A tyrosine on one strand of dUTP diphosphatase from Clostridium marks the site in question, alongside isoleucines, threonines and a few charged side chains. An 85-residue helical minibinder is modelled against this surface. Every structure and every effect on binding described here is a computed prediction, and none has been measured.

Target sequence: MIKVKLINKNAKLPQRGREGDAGLDLYTCKTITIKSHETTAIPTGVCVELPYGMEAQIRPRSGISLNGFEDNYVRVILGTIDCNYRGEINIITYNQEDKDVTVPKGTKLAQMIINNINMESLTLVDELSKTERGLCGFGSSGTK

Starting binder: MRERYRRELERLARRYGSDPRTRRQLRRIFRQFARLADRAGAQALEPDVLEVMAEELARVLPDASPDEIRAVAHAFRRLIRAMLQ

Modelled complex:
């Protein structure tokens, strides 16, 4: 069970847009103007409590213009929320445009993906088991 | 911002900024990312954030090599990390 706290009235509970989606929609809770070619943290008003062995990734959504103009782009920077973080989740966003861009509150700006992280220990070995691929990288595996 | 961190920022700005305008721009970029870190914690220190910091630095240091841009970005990140502790 993942506990979620909304810390102000403009925050929205993250939710899947469609059943089966890997990501939960993440909404802004404050109108922020990002100056041309600057990076800022846009608040969500959301805090989460992740169990040990889980993480949340803040990821971009596929290429949607925020202002309805094809050339008005902001870039959501990928972020990791560790299981010990209790602070407000922010969407770190870079303005790629040569003009200021305003992101209204309530904008579905990013997605949050919650993952299980494998916590198994690593064991140092001298050799790995052999496979057909073996040590082949991209260039050496072109015949398979 | 504590005085010792302010002095270090001034030193970095002088090292990498050739004139007062460039040094002002470098300090402005630093403060922008310091505010990100104050708000978002460890998320603001991730490699992808460092990459966008480097993009901003490259815009204000047009004559700097990629290696110099990375050096400035890493120096800023180290200072910001120290300030969070």
């Amino acid at each position: 069970m993942i506990k979620v706290k909304l810390i102000n009235k403009n925050a929205k509970l993250p939710q899947r847009g469609r059943e089966g989606d890997a990501g939960l929609d993440l909404y802004t809770c404050k109108t922020i103007t990002i100056k041309s070619h600057e990076t800022t943290a846009i608040p969500t008003g959301v805090c989460v409590e992740l169990p040990y062995g889980m993480e949340a990734q803040i990821r971009p959504r596929s290429g949607i213009s925020l202002n309805g103009f094809e050339d008005n782009y902001v870039r959501v920077i990928l972020g990791t929320i560790d299981c010990n973080y209790r602070g407000e989740i922010n969407i770190i966003t870079y303005n790629q445009e040569d003009k200021d861009v305003t992101v209204p509150k309530g904008t579905k700006l990013a997605q949050m993906i919650i993952n299980n992280i494998n916590m198994e220990s690593l064991t140092l070995v001298d050799e790995l088991s052999k496979t057909e691929r073996g040590l082949c990288g991209f260039g050496s595996s072109g015949t398979k | 911002m504590r005085e010792r961190y302010r002095r270090e920022l001034e030193r970095l700005a002088r090292r990498y900024g050739s004139d007062p305008r460039t040094r002002r721009q470098l300090r402005r970029i630093f403060r922008q990312f310091a505010r990100l870190a104050d708000r978002a914690g460890a998320q603001a220190l991730e490699p992808d954030v460092l990459e966008v910091m480097a993009e901003e630095l490259a815009r204000v240091l047009p004559d700097a090599s990629p290696d110099e841009i990375r050096a400035v970005a890493h120096a800023f990140r180290r200072l910001i990390r120290a300030m969070l502790q």

The binder meets the target with helix 2, helix 3 and the loop between them. Each mutant is built on the best design so far, called the template, and compared with it. Mutations always refer to the binder.

The first mutation is Q32R. Gln32, on helix 2, packs against the target's Glu38 and Thr39 and hydrogen-bonds to the Thr39 backbone. In this mutant, predicted recognition of the target improves, and it becomes the template. The arginine gives up Thr39 but forms a salt bridge with Glu38, and this charge pairing probably explains the gain.

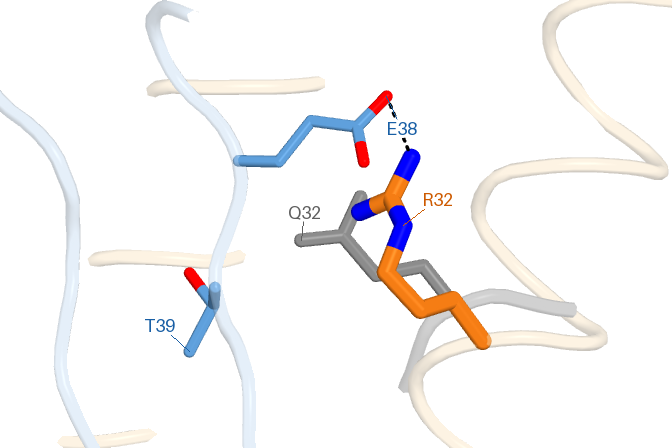
Q32R beside target Glu38 and Thr39, with the old side chain gray, the new one orange and target residues blue. Here and below, any dashes link polar atoms that lie close in one sampled model; the description keeps to bonds found in a majority of the models.

Next, R32Q reverses that mutation, together with L36V and D48E. Arg32 pairs with target Glu38, Leu36 lies against Thr39, Thr40 and Ala41, and Asp48 on helix 3 only grazes Ile77 and Leu78. The predicted outcome is an improvement, and all three are carried forward. Gln32 regains its hydrogen bond, Val36 trades Ala41 for Ile92, and the longer Glu48 reaches Leu78. The binder's Ala40 also settles onto target Ile92. Closer nonpolar packing may be responsible, though no single mutation can take the credit.

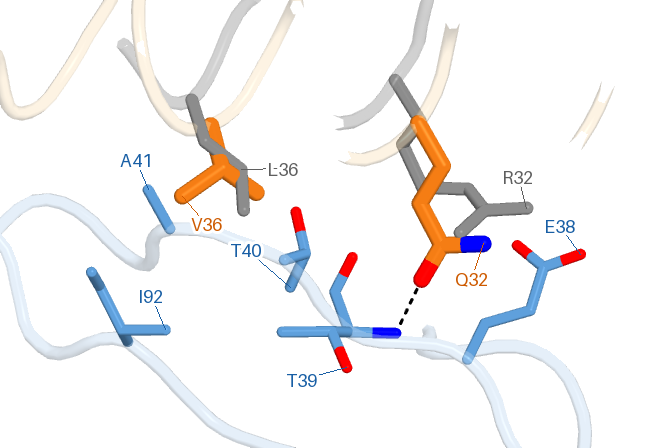
L36V and R32Q with target Glu38, Thr39, Thr40, Ala41 and Ile92.

E48I replaces the glutamate resting on target Leu78. Afterward, the binder is expected to bind far more loosely. Isoleucine shifts to Ile77, while binder Gln43 loses its hydrogen bond to the Asn90 backbone and Val49 leaves Ile92. A branched, nonpolar side chain here may disturb the seating of its neighbors.

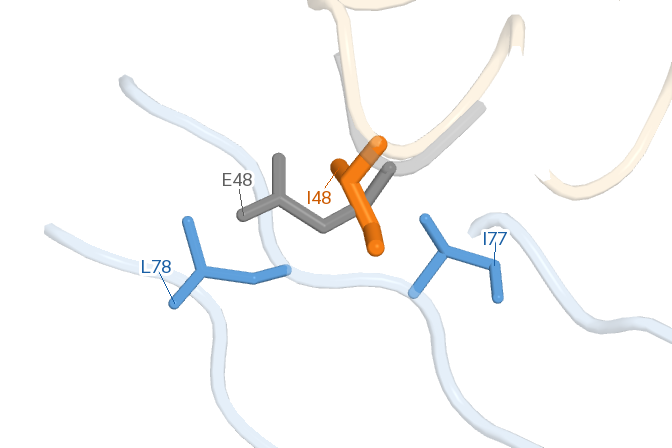
E48I with target Ile77 and Leu78.

E55W changes a helix 3 glutamate that forms a salt bridge with target Arg75. Predicted recognition is poorer than in the template. Tryptophan packs on target Tyr94, but this apparently cannot repay the lost charge pair and the loss of binder contacts with Ile92 and Leu78.

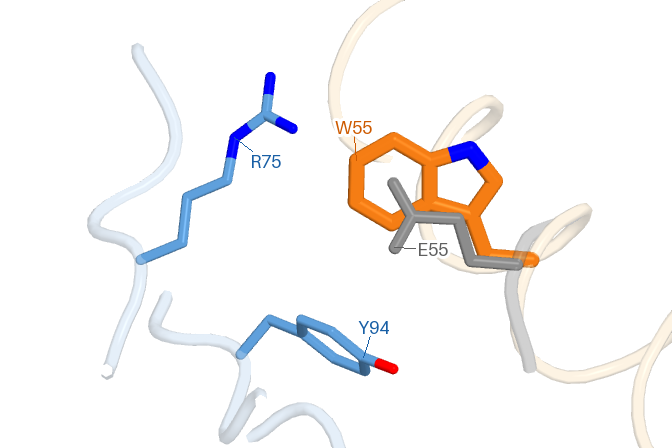
E55W with target Arg75 and Tyr94.

E56A shortens a residue that packs on the target's His37, Glu38 and Tyr94 and hydrogen-bonds to both the side chain and backbone of Thr39. The computed result is a large loss of engagement. Alanine makes no lasting contact, and the salt bridge from binder Arg28 to Glu38 also disappears. Removing the packing and hydrogen bonds with nothing in their place probably loosens this end of the interface.

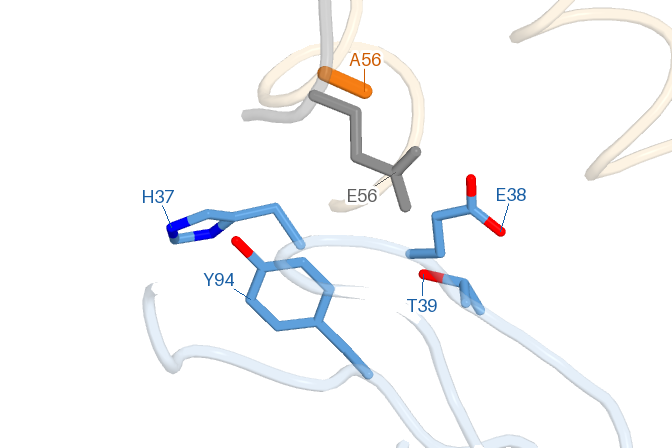
E56A with target His37, Glu38, Thr39 and Tyr94.

R2K, A42P and E46Q come together, all in loops. Arg2 and Ala42 have no steady contact with the target, while Glu46 touches its Gly79 and hydrogen-bonds to Thr80. After these mutations, the binder is predicted to bind more tightly, and this mutant becomes the template. Pro42 packs on target Tyr85, Gln46 packs on Thr80 and keeps the bond to its backbone, and Lys2 stays out of contact. Proline may both stiffen the loop and offer a nonpolar ring to the tyrosine, but its contribution is not isolated.

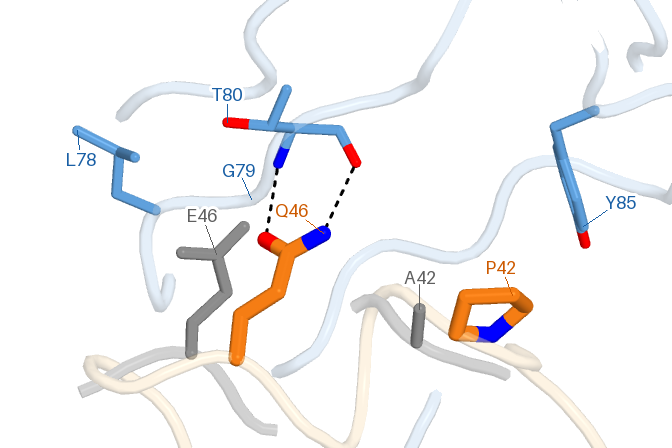
E46Q and A42P with target Leu78, Gly79, Thr80 and Tyr85.

R28Y alters the helix 2 arginine paired with target Glu38. Predicted recognition is about equal to that of the template, which is retained. Tyrosine packs on Glu38 and hydrogen-bonds to it, which seems a fair substitute for the salt bridge.

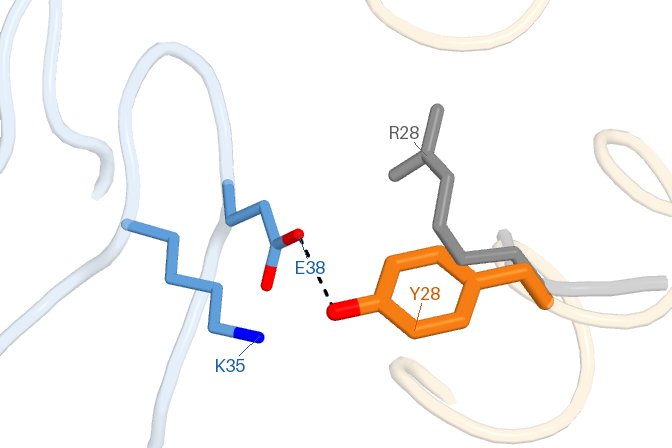
R28Y with target Lys35 and Glu38.

The next mutant combines R28K, R39Y and E55R. Arg28 and Glu55 form salt bridges with target Glu38 and Arg75, while binder Arg39 packs on Ala41 and bonds through its backbone to Asn90. The modelled outcome is a large loss. Lys28 hardly reaches Glu38, Tyr39 keeps only the backbone bond, and Arg55 puts a positive charge beside Arg75. Repulsion is a plausible cause, though the other two mutations also shed contacts.

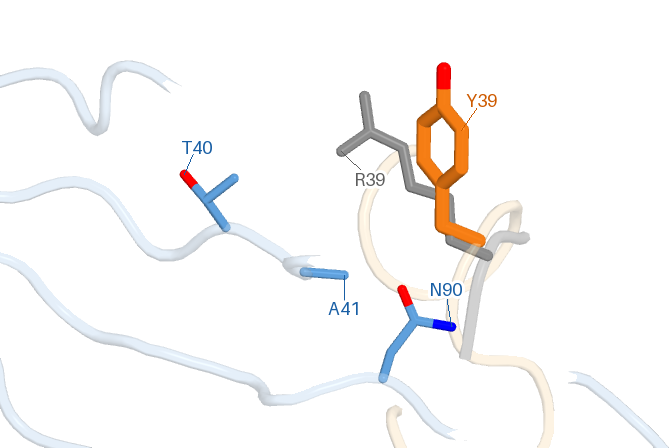
R39Y with target Thr40, Ala41 and Asn90.

Q32R returns with R39L and A44F. Gln32 holds the target's Glu38 and Thr39, Arg39 meets Ala41 and Asn90, and Ala44 in the loop brushes Ile92. With these mutations, binding is predicted to be looser. Arg32 forms its salt bridge again and Leu39 preserves the old contacts, but Phe44 finds no steady partner. Binder Gln43 and Val49 leave Ile92, and Gln46 loses its bond to Thr80, suggesting that the bulky ring unsettles the loop.

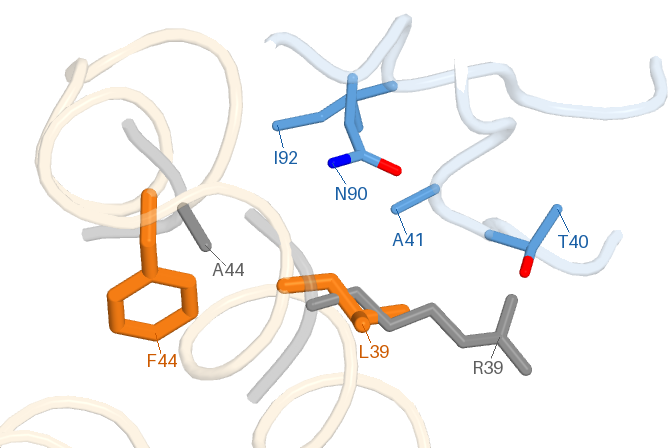
R39L and A44F with target Thr40, Ala41, Asn90 and Ile92.

Another mutant carries F33H, R39M and V52A. Phe33 packs on target Thr39, Arg39 on Ala41, and Val52 on Ile77 and Tyr94. Predicted recognition falls below that of the template. His33 still touches Thr39 and Met39 adds target Pro43, but Ala52 no longer reaches Ile77, and binder Glu56 loses its bond to the Thr39 backbone. Weaker anchoring of helix 3 may account for the decline.

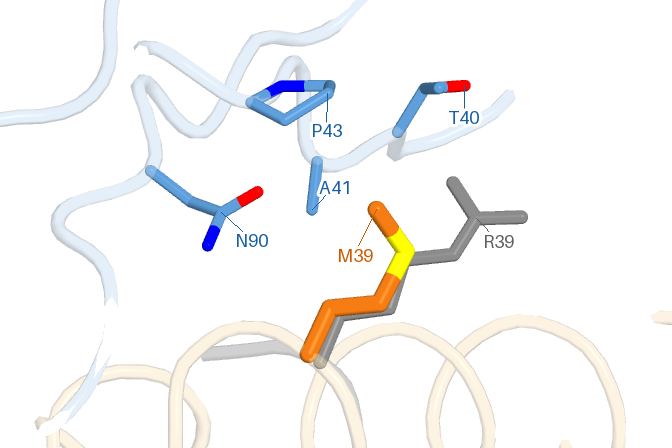
R39M with target Thr40, Ala41, Pro43 and Asn90.

V36I, R39A and E48D alter residues that pack, respectively, on the target's Thr40 and Ile92, on Ala41, and on Leu78. The predicted outcome is essentially no change, and the template stays. Ile36 spreads onto Thr39 and Ala41, Ala39 keeps the backbone bond to Asn90, and Asp48 only skims the target. The larger residue at binder position 36 may make up for the two shortened ones.

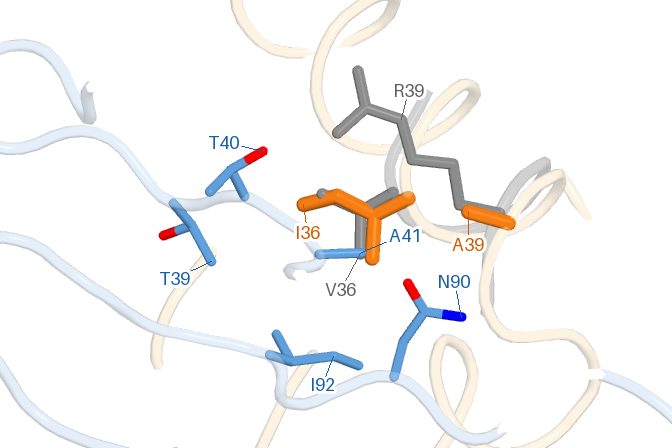
V36I and R39A with target Thr39, Thr40, Ala41, Asn90 and Ile92.

F33L, R39Y and P42F replace side chains resting on the target's Thr39, Ala41 and Tyr85. After these mutations, the binder is expected to bind much more loosely. The complex cannot be modelled with confidence, so there are no reliable contacts to explain the result.

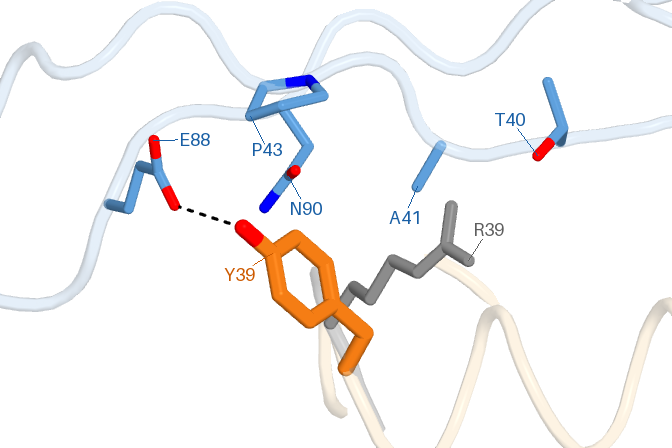
R39Y with target Thr40, Ala41, Pro43, Glu88 and Asn90.

E48H, V52N and E56L all lie on helix 3. Glu48 touches target Leu78, Val52 covers Ile77 and Tyr94, and Glu56 bonds to Thr39 while packing on Glu38 and Tyr94. Predicted recognition is about level with the template, which is kept. His48 holds Leu78, Leu56 stays on Tyr94, and Asn52 keeps valine's contacts while adding a hydrogen bond to Thr39. Asparagine may be taking over the polar role of Glu56, which would help explain why leucine is tolerated where alanine alone is not.

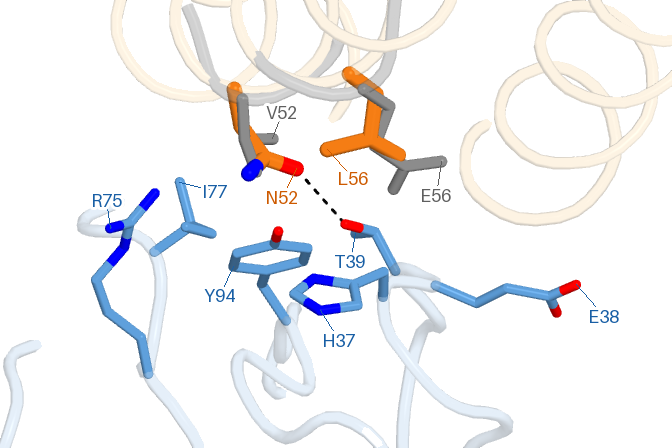
V52N and E56L with target His37, Glu38, Thr39, Arg75, Ile77 and Tyr94.

Q32S, P42W and E48F change the residues meeting the target's Glu38 and Thr39, its Tyr85, and its Leu78. The computed effect on engagement is a large loss. Ser32 scarcely reaches its partners and Trp42 has no stable contact, although Phe48 still packs on Leu78. Binder Arg39, Ala40 and Gln43 also lose contacts, so the loop and the end of helix 2 may have shifted.

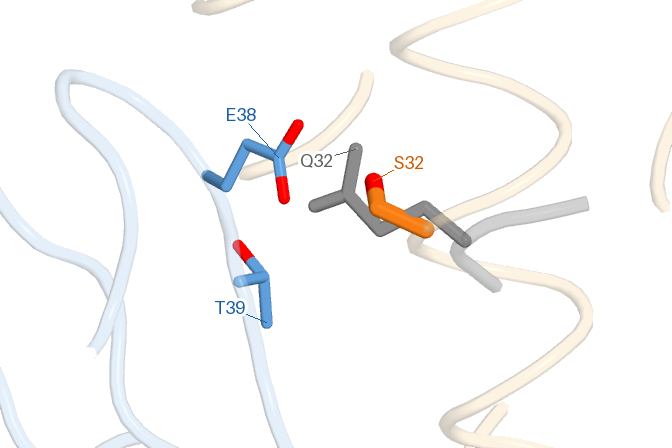
Q32S with target Glu38 and Thr39.

A40K replaces the helix 2 alanine that packs on target Ile92. The binder is predicted to bind far more loosely as a result. No trustworthy bound arrangement emerges, so the reason is uncertain, but a long, charged side chain plausibly cannot fit this snug, nonpolar spot.

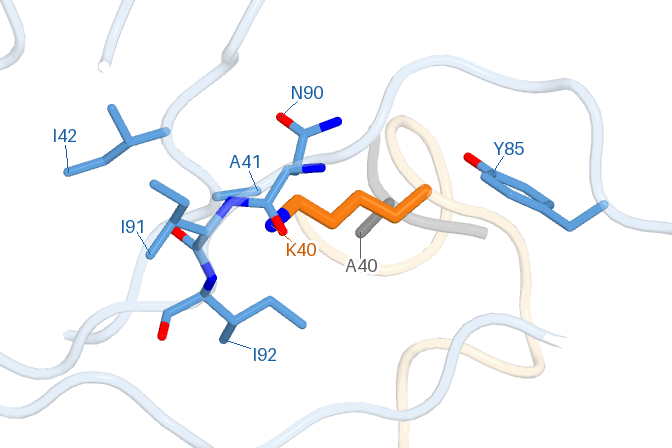
A40K laid onto the template's pose, with target Ala41, Ile42, Tyr85, Asn90, Ile91 and Ile92.

F33Y, R39K and A40G alter side chains packed on the target's Thr39, Ala41 and Ile92. Predicted recognition is far poorer than in the template. Tyr33 adds a hydrogen bond to Thr39 and Lys39 keeps arginine's contacts, but Gly40 leaves Ile92. Binder Glu56 and Arg59 also lose hydrogen bonds to the Thr39 backbone and His37. Glycine removes a packing methyl group and tends to destabilize helices, making it a reasonable but unproven suspect.

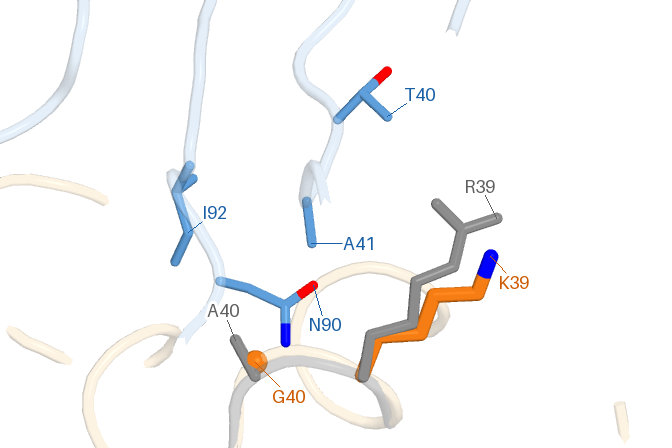
R39K and A40G with target Thr40, Ala41, Asn90 and Ile92.

The best design overall carries R2K, L36V, A42P, E46Q and D48E. It is predicted to bind far better than the starting binder, and its interface is modelled with confidence.

Final binder: MKERYRRELERLARRYGSDPRTRRQLRRIFRQFARVADRAGPQALQPEVLEVMAEELARVLPDASPDEIRAVAHAFRRLIRAMLQ

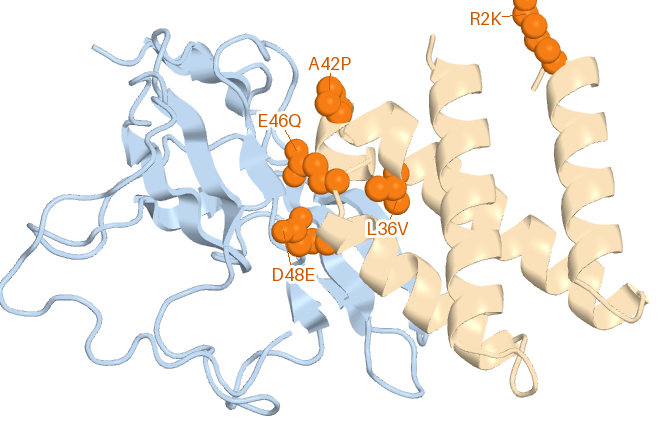
The final complex, with the target pale blue, the binder pale orange and side chains that differ from the start as orange spheres.

Against this target, the predictions favor compact nonpolar side chains around Ile92, supplied by binder Val36, Ala40 and Val49, with Val52 covering Ile77 and Tyr94. Target Thr39 is best given a hydrogen-bond partner from helix 3, either Glu56 or possibly Asn52 in combination with Leu56. Binder Gln32 and Phe33 flank that threonine, and Arg59 meets His37.

The predictions also favor an acid at binder position 55, facing Arg75, and arginine or tyrosine at 28, facing Glu38. In the loop, the preferred set is Pro42 against target Tyr85, with Gln43 and Gln46 bonding to the backbones of Asn90 and Thr80. Position 48 appears to suit polar residues, and position 39 can tolerate alanine, at least alongside Ile36, since its hydrogen bond comes from the backbone.

The clearest mutations to avoid are lysine at binder position 40, isoleucine at 48, tryptophan at 55 and alanine at 56. Glycine at 40, arginine at 55 and large aromatic residues at 39, 42, 44 or 48 also appear only in mutants predicted to bind more weakly, though always alongside other mutations.